# Reviewing a minibinder against a response regulator receiver domain

Target sequence: MNEANTVIYMADDDADDRYFMRLSLQHVYSSVTIVEAMDGPELLALLGNWSQTPKAQPIQVILLDMNMPKLNGLETLRALKANPLLRHIPAVILSTDAQPAQIAIAYQTGASQYLEKPVSYSGLDQIAQTIRSYYIANRID

Starting binder sequence: SEEELWERLYKVAEILFGPDATQEDWRRALEELRRVRAEIERQGASARIARFARKLAELLIDPIAQ

This is the structural model for those sequences.
């Protein structure tokens, strides 16, 4: 294939936030495939199915909203990193909480990055550019 | 119809997040968003579409220009 296959998973309970993030990611990298989940348990079920699928496309990054029902982002991250089939996948936490203690806990739990959840078009674009630069651009095809 | 209003809102979003959007595309998309929001209110359309339209407008507000 002449173009990199890029698969991203994203969990957020707000359908509008998922929609706008998808548009922003597609804006900076039009070939991206985004698998969406509305909460932690759905994300974990989708990843479980992925881990059992022969020749599944590699996952470049998981975007994980901090505030979700059932399992919040930190609890979901902990479950991801406890699973030997999934722990290698980078996970990025999106949160409205910028307190140093919360950020430290996220990194101790295995987050690759902790980013402030955007509230503007430029913020969405900046997040999308960060994801592209750090987790997508390493493909050499 | 509400379906038509959804189609107009998605088109606004796709223009604003699309490749090669020009300043004129932005201006027209923002004008269209204003018109759709007025129509949502006039028709008494669902709370769901009103919420989406409000969030789209909030994303596009320049903090200085609010």
């Amino acid at each position: 294939m002449n173009e990199a296959n890029t698969v991203i998973y994203m969990a957020d309970d707000d359908a509008d936030d998922r929609y706008f993030m998808r548009l922003s990611l597609q804006h900076v990298y039009s070939s991206v495939t985004i698998v969406e989940a509305m909460d932690g348990p759905e994300l974990l079920a989708l990843l479980g199915n992925w881990s059992q699928t022969p020749k599944a496309q590699p996952i470049q990054v998981i975007l994980l909203d901090m505030n979700m029902p059932k399992l919040n982002g930190l609890e979901t991250l902990r479950a991801l990193k406890a699973n030997p089939l999934l722990r290698h996948i980078p996970a990025v936490i999106l949160s409205t909480d910028a307190q140093p203690a919360q950020i430290a806990i996220a990194y101790q739990t295995g987050a690759s990055q902790y980013l402030e959840k955007p509230v503007s078009y430029s913020g969405l674009d900046q997040i999308a550019q960060t994801i592209r630069s750090y987790y997508i651009a390493n493909r050499i095809d | 119809s509400e379906e038509e209003l959804w189609e107009r809102l998605y088109k606004v979003a796709e223009i604003l997040f699309g490749p090669d959007a020009t300043q004129e595309d932005w201006r027209r998309a923002l004008e269209e968003l204003r018109r759709v929001r007025a129509e949502i209110e006039r028709q008494g359309a669902s709370a769901r579409i009103a919420r989406f339209a409000r969030k789209l407008a909030e994303l596009l507000i320049d903090p200085i220009a609010q």

The target is a response regulator receiver domain-containing protein from Cytophagales. Its site combines an acidic cluster (Asp14, Asp16, Asp17), a helical face (Tyr19, Phe20, Leu23, Ser24, His27) and a stretch from Val119 to Leu124 that includes Tyr121. The 66-residue helical binder meets it mainly with helices 1 and 3.

All structures and effects on binding described here are computed, not measured. Each candidate is built on and compared with the current lead, initially the starting design.

## Around the target's Tyr19 and Tyr121

The first candidate puts glutamine in place of Glu14, which grazes the target's Tyr19, and histidine in place of Leu16, whose backbone hydrogen-bonds to the target's Tyr121. It is predicted to bind much worse, with no reliable docked structure. A polar ring may suit position 16 poorly, but the edits cannot be separated.

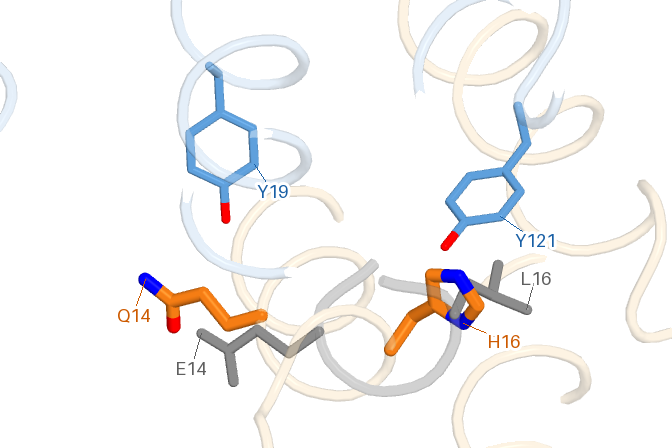
Histidine in place of Leu16 and glutamine in place of Glu14 near the target's Tyr19 and Tyr121, with old side chains gray, new ones orange and target residues blue. Here and below, any dashes link polar atoms that lie close in one sampled model; the text goes by what most predictions agree on, which may be fewer bonds.

Next come phenylalanine in place of Ala13, which rests against the target's Tyr19, and valine in place of Leu60, which brushes its Tyr121. The result is a large predicted loss and an uncertain binding mode. The ring may be too bulky for the space alanine occupies, though valine could also weaken helix 3.

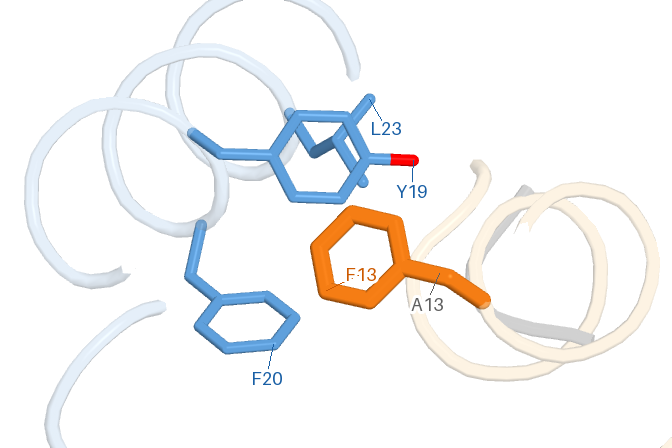
Phenylalanine in place of Ala13, overlaid on the lead's pose beside the target's Tyr19, Phe20 and Leu23.

The binder's Leu59 packs against the target's Phe20, Ser120 and Leu124 and shares a backbone hydrogen bond with its Tyr121. With alanine in place of Leu59, the candidate is predicted to bind much worse and cannot be placed convincingly. A methyl group probably leaves this largely hydrophobic space underfilled.

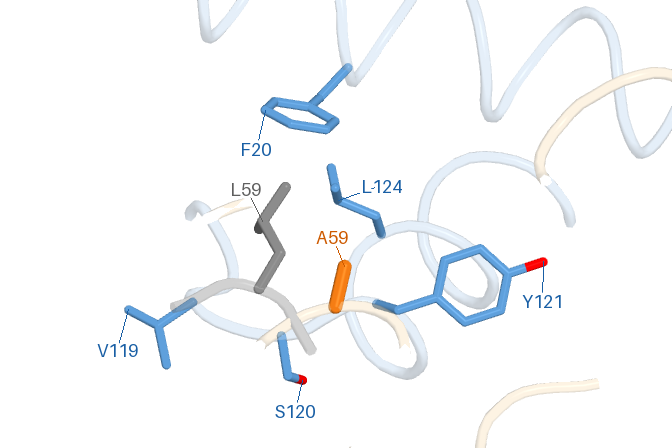
Alanine in place of Leu59, with the target's Phe20, Val119, Ser120, Tyr121 and Leu124.

Methionine in place of Leu16, the backbone partner of the target's Tyr121, is paired with lysine in place of Glu58, which skims the target's Val119. Predicted binding is about the same, and neither edit is kept. Both new residues touch those same partners only lightly, suggesting some tolerance at these positions.

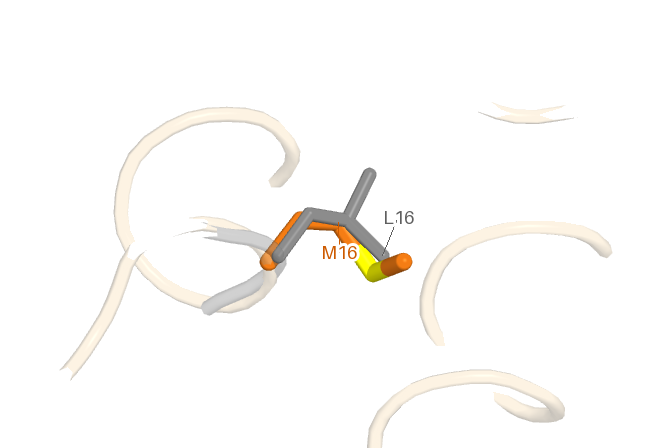
Methionine in place of the binder's Leu16.

## The acidic cluster and the neighboring helical face

Lysine in place of Arg51 changes a residue that forms salt bridges with the target's Asp14 and Asp16. This candidate is predicted to bind better and becomes the current lead. Lys51 keeps the same bridges, so the contacts alone do not explain the gain; its compact charged tip may fit the carboxylates more comfortably.

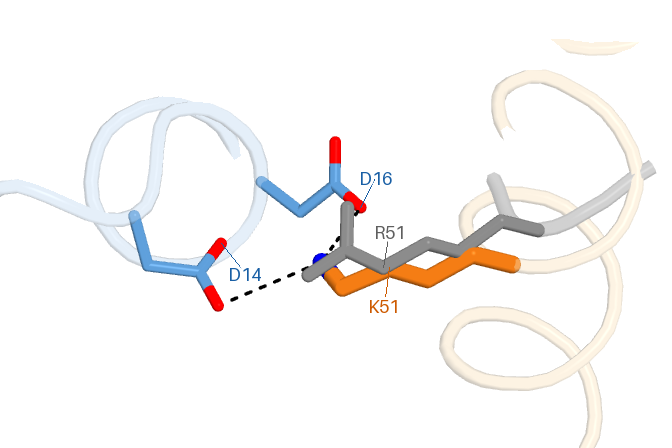
Lysine in place of Arg51, beside the target's Asp14 and Asp16.

Tryptophan in place of Tyr10 and phenylalanine in place of Leu56 enlarge residues lying against the target's Tyr19 and Phe20, respectively. A large predicted loss follows, with no dependable model of the complex. Either larger ring could crowd the interface.

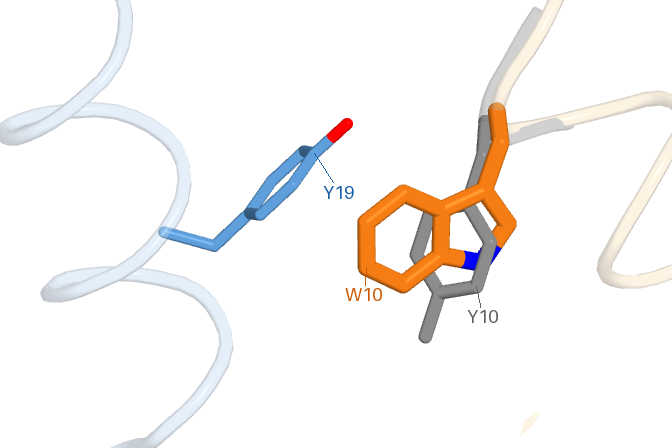
Tryptophan in place of Tyr10, overlaid on the lead's pose near the target's Tyr19.

Another candidate has valine in place of Ala13, against the target's Tyr19, plus alanine in place of Ile61 and arginine in place of Pro63, where neither original residue has a steady target contact. It gives a predicted gain, and all three edits enter the lead.

Val13 still packs on the target's Tyr19, Ala61 makes no steady contact, and Arg63 now lies against the target's Tyr121. The binder's Asp62 gains packing with the target's Ser120 and a hydrogen bond to the backbone of Tyr121. The binder's Leu16 trades its hydrogen bond to that tyrosine for packing, while its Trp26 leaves the tyrosine and its Phe17 leaves the target's Leu124. Removing proline may let the end of helix 3 settle against the target, but no edit can be credited alone.

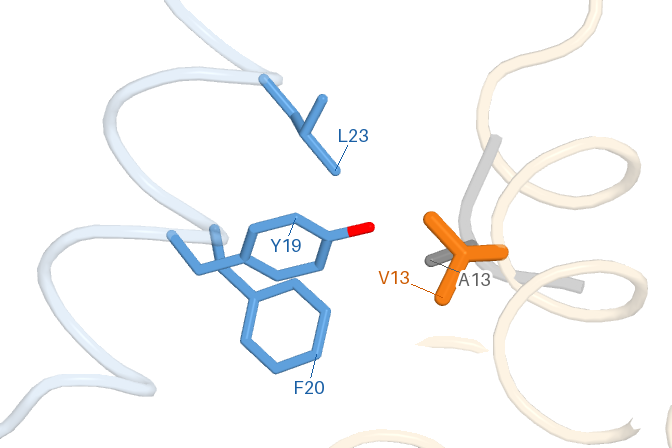
Valine in place of Ala13, with the target's Tyr19, Phe20 and Leu23.

The binder's Phe17 contacts the target's Leu23, Ser24, His27 and Tyr121, while its Leu59 contacts the target's Phe20, Ser120 and Leu124. With glutamine in place of Phe17 and isoleucine in place of Leu59, the design is predicted to bind far worse and has no clear docking position. Losing the broad aromatic surface could be responsible, as could isoleucine's different branching.

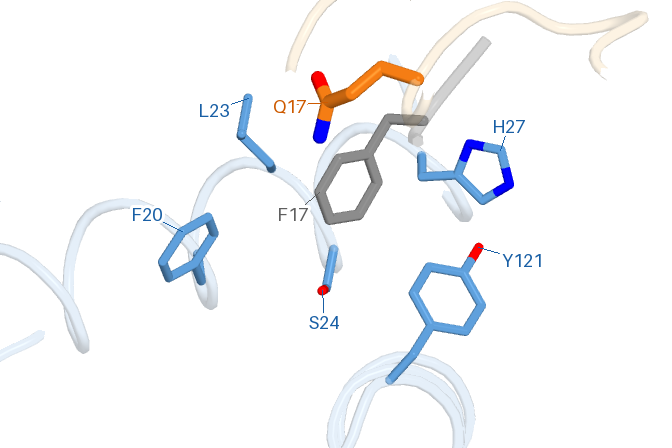
Glutamine in place of Phe17, overlaid on the lead's pose among the target's Phe20, Leu23, Ser24, His27 and Tyr121.

Glutamate in place of Arg48 reverses a charge paired with the target's Asp16. It comes with valine in place of Ile15 and alanine in place of Glu31, both at positions without steady target contact. The predicted loss is large, and the bound arrangement is unresolved. Repulsion from the acidic cluster is plausible, although the other edits may affect the binder's fold.

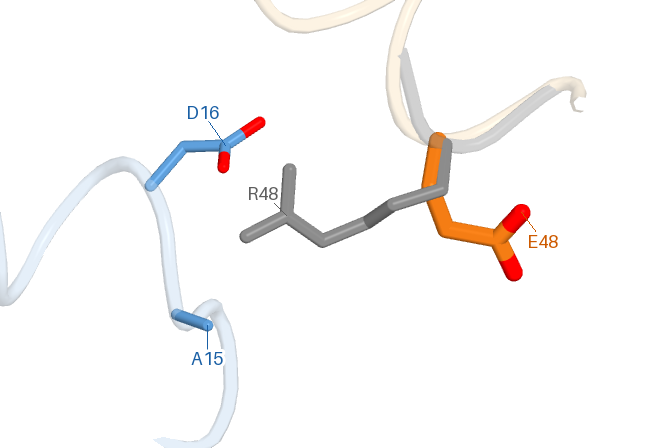
Glutamate in place of Arg48, overlaid on the lead's pose near the target's Ala15 and Asp16.

Phenylalanine in place of Arg48 and arginine in place of Lys51 alter salt-bridge partners of the target's Asp16, while leucine in place of Phe52 alters a residue packed against its Asp16, Tyr19 and Phe20. The candidate is predicted to bind much worse, with no trustworthy placement. Reverting position 51 undoes an earlier predicted gain, and leucine probably covers less of the target's aromatic face.

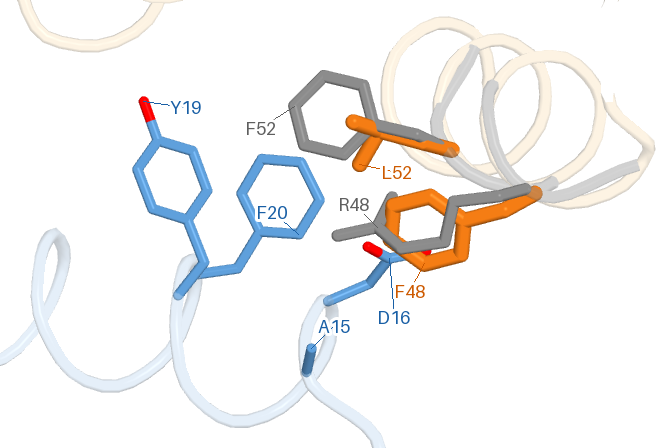
Leucine in place of Phe52 and phenylalanine in place of Arg48, overlaid on the lead's pose with the target's Ala15, Asp16, Tyr19 and Phe20.

## Helix 3 and the target's Val119 to Leu124 stretch

Lysine in place of Arg54 changes a residue with no steady target contact. Predicted binding is essentially unchanged, and the lead stays. Lys54 also lacks a steady partner, and the binder's Lys55 loses its bridge to the target's Asp14, which hints that this particular bridge is dispensable.

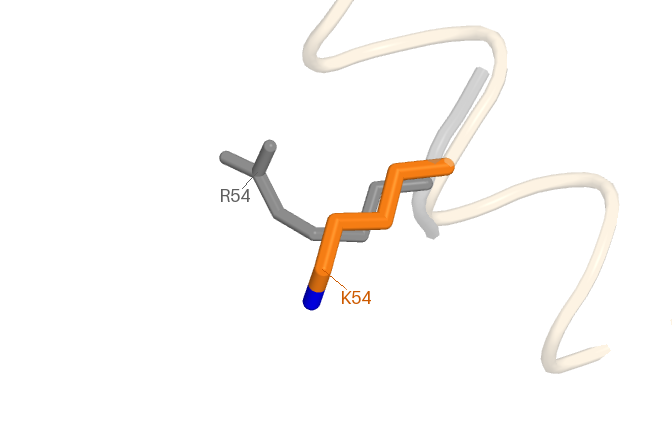
Lysine in place of the binder's Arg54.

The next candidate combines methionine in place of Leu56, lysine in place of Leu59 and glutamate in place of Arg63. Both leucines pack on the target's Phe20, and the arginine on its Tyr121. There is a large predicted loss, and no credible complex emerges. Burying a charge at position 59 is a likely cost, though it is not tested alone.

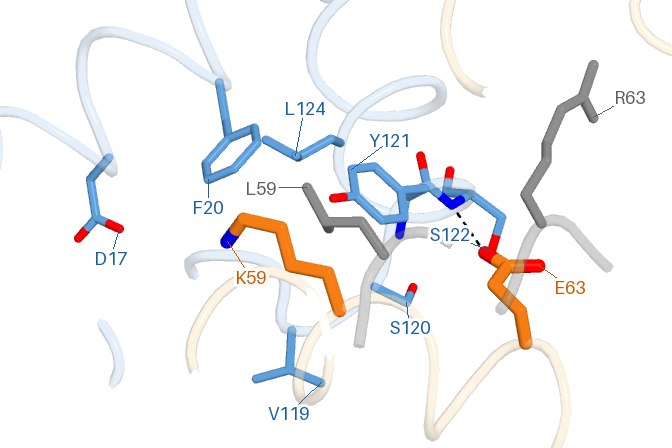
Lysine in place of Leu59 and glutamate in place of Arg63, near the target's Phe20, Ser120, Tyr121 and Leu124.

Lysine in place of Leu59 is also tried with leucine in place of Phe52, both positions that touch the target's Phe20, and methionine in place of Arg48, which pairs with its Asp16. This too is predicted to bind much worse, without a settled binding mode. Disturbing two of the binder's contacts with the target's Phe20 may explain it.

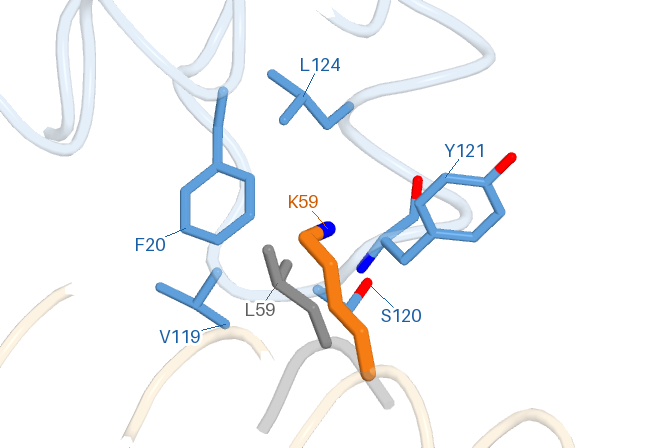
Lysine in place of Leu59, with the target's Phe20, Val119, Ser120, Tyr121 and Leu124.

Serine in place of Ala21, a loop residue with no steady target contact, accompanies valine in place of Glu58, which grazes the target's Val119. The pair brings a large predicted gain and joins the lead. Ser21 has no steady partner and Val58 still only grazes that valine, so the contacts do not explain the improvement or show which edit matters.

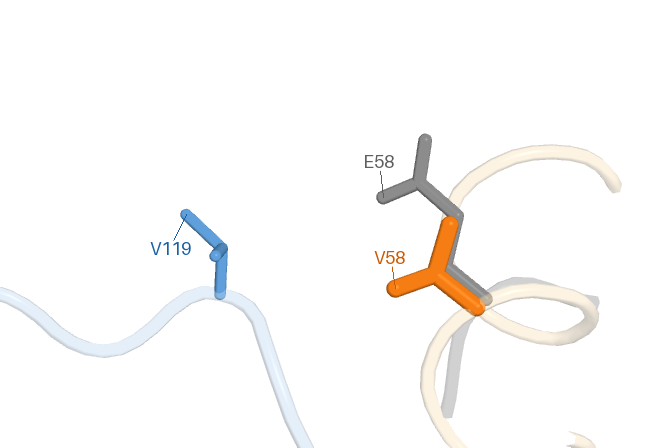
Valine in place of Glu58, beside the target's Val119.

## Facing the target's aspartates and Phe20

The binder's Lys55 bridges to the target's Asp14 and Asp17 and packs against its Asp16. Asparagine in place of Lys55 is predicted to bind far worse, leaving the docking uncertain. The short, neutral amide probably lacks both the reach and the charge this cluster calls for.

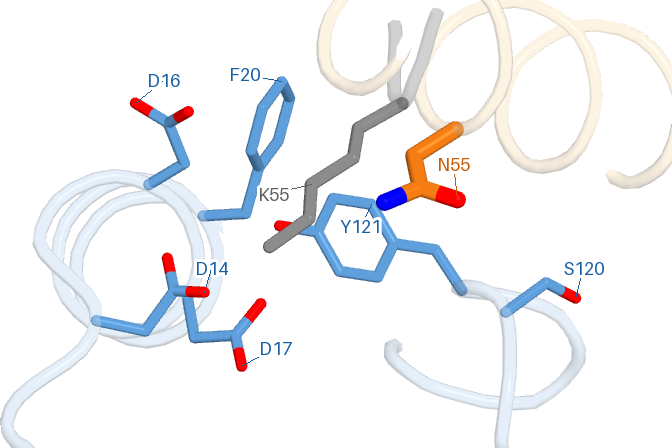
Asparagine in place of Lys55, with the target's Asp14, Asp16, Asp17 and Phe20.

Proline in place of Arg48, the partner of the target's Asp16, comes with serine in place of Pro19 and glutamine in place of Arg34, both at positions lacking steady target contact. Predicted binding holds about level, and the edits are not kept. None of the new residues steadily touches the target. The bridge from position 48 thus appears optional, so its absence alone probably does not explain the earlier predicted losses.

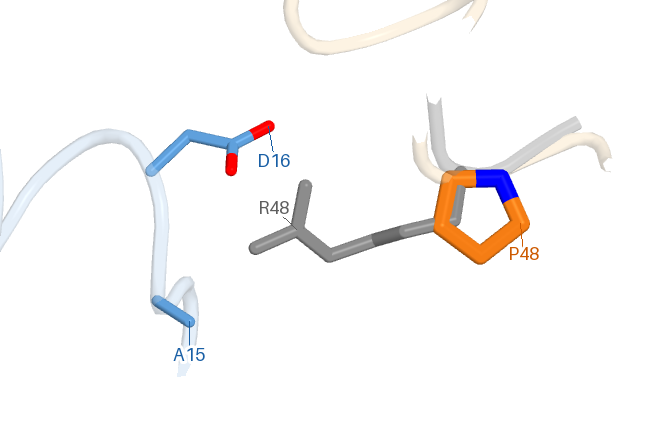
Proline in place of Arg48, near the target's Ala15 and Asp16.

Glutamate in place of Lys55, which faces the target's aspartates, is combined with methionine in place of both Leu16 and Leu56, which pack on its Tyr121 and Phe20, respectively. The outcome is a large predicted loss with no reliable bound structure. Charge repulsion at position 55 is the likeliest cause, since Met16 is tolerated in an earlier candidate, but Met56 may contribute.

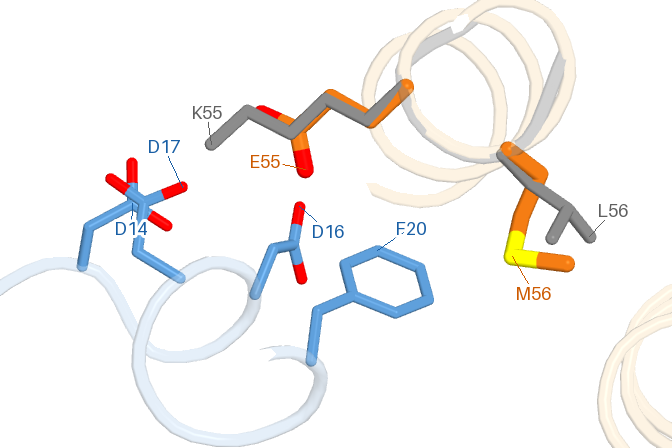
Glutamate in place of Lys55 and methionine in place of Leu56, overlaid on the lead's pose with the target's Asp14, Asp16, Asp17 and Phe20.

Asparagine in place of Phe52 changes a residue packed on the target's Asp16, Tyr19 and Phe20. Alongside it are valine in place of Arg63, against the target's Tyr121, and arginine in place of Gln66, which brushes its Ser122. The candidate is predicted to bind much worse and finds no convincing position. Lost aromatic packing would fit the other candidates that replace Phe52, though none changes it alone.

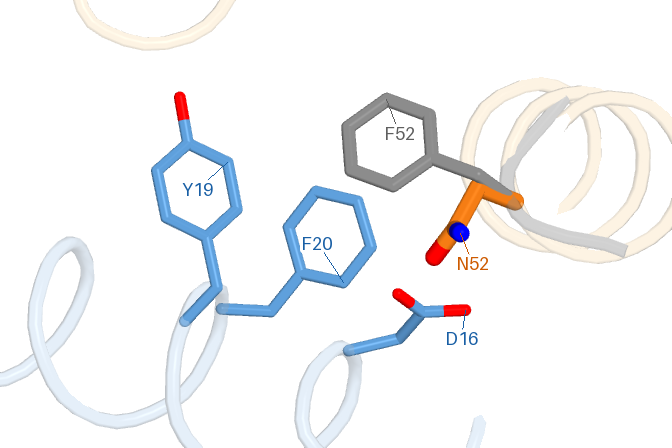
Asparagine in place of Phe52, overlaid on the lead's pose beside the target's Asp16, Tyr19 and Phe20.

## The interface as a whole

The best design carries Val13, Ser21, Lys51, Val58, Ala61 and Arg63. It is predicted to bind much better than the start, with a confidently modelled interface.

Final binder sequence: SEEELWERLYKVVEILFGPDSTQEDWRRALEELRRVRAEIERQGASARIAKFARKLAVLLADRIAQ

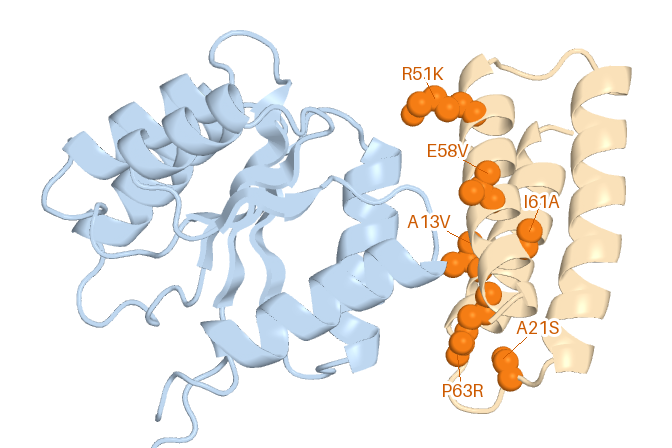
The final complex, with the target pale blue, the binder pale orange and side chains that differ from the start as orange spheres.

The predictions favor lysines at binder positions 51 and 55 facing the target's aspartates, and leucine at 59 against its Phe20, Ser120 and Leu124. Single edits support all three. Evidence from combined edits favors keeping the binder's Phe17 against the target's Leu23, His27 and Tyr121, and its Tyr10, Val13, Phe52 and Leu56 over the target's Tyr19 and Phe20.

Near the target's Ser120 to Ser122, the best model uses the binder's Asp62 for hydrogen bonds and its Arg63 for packing. Binder Ser21 and Val58 are worth keeping together, although their predicted benefit is unexplained, while positions 48 and 54 allow some variation. The predictions argue against acidic residues facing the aspartates, a short neutral side chain at 55, a small or charged one at 59, removal of the rings at 17 and 52, and bulkier rings at 10, 13 or 56.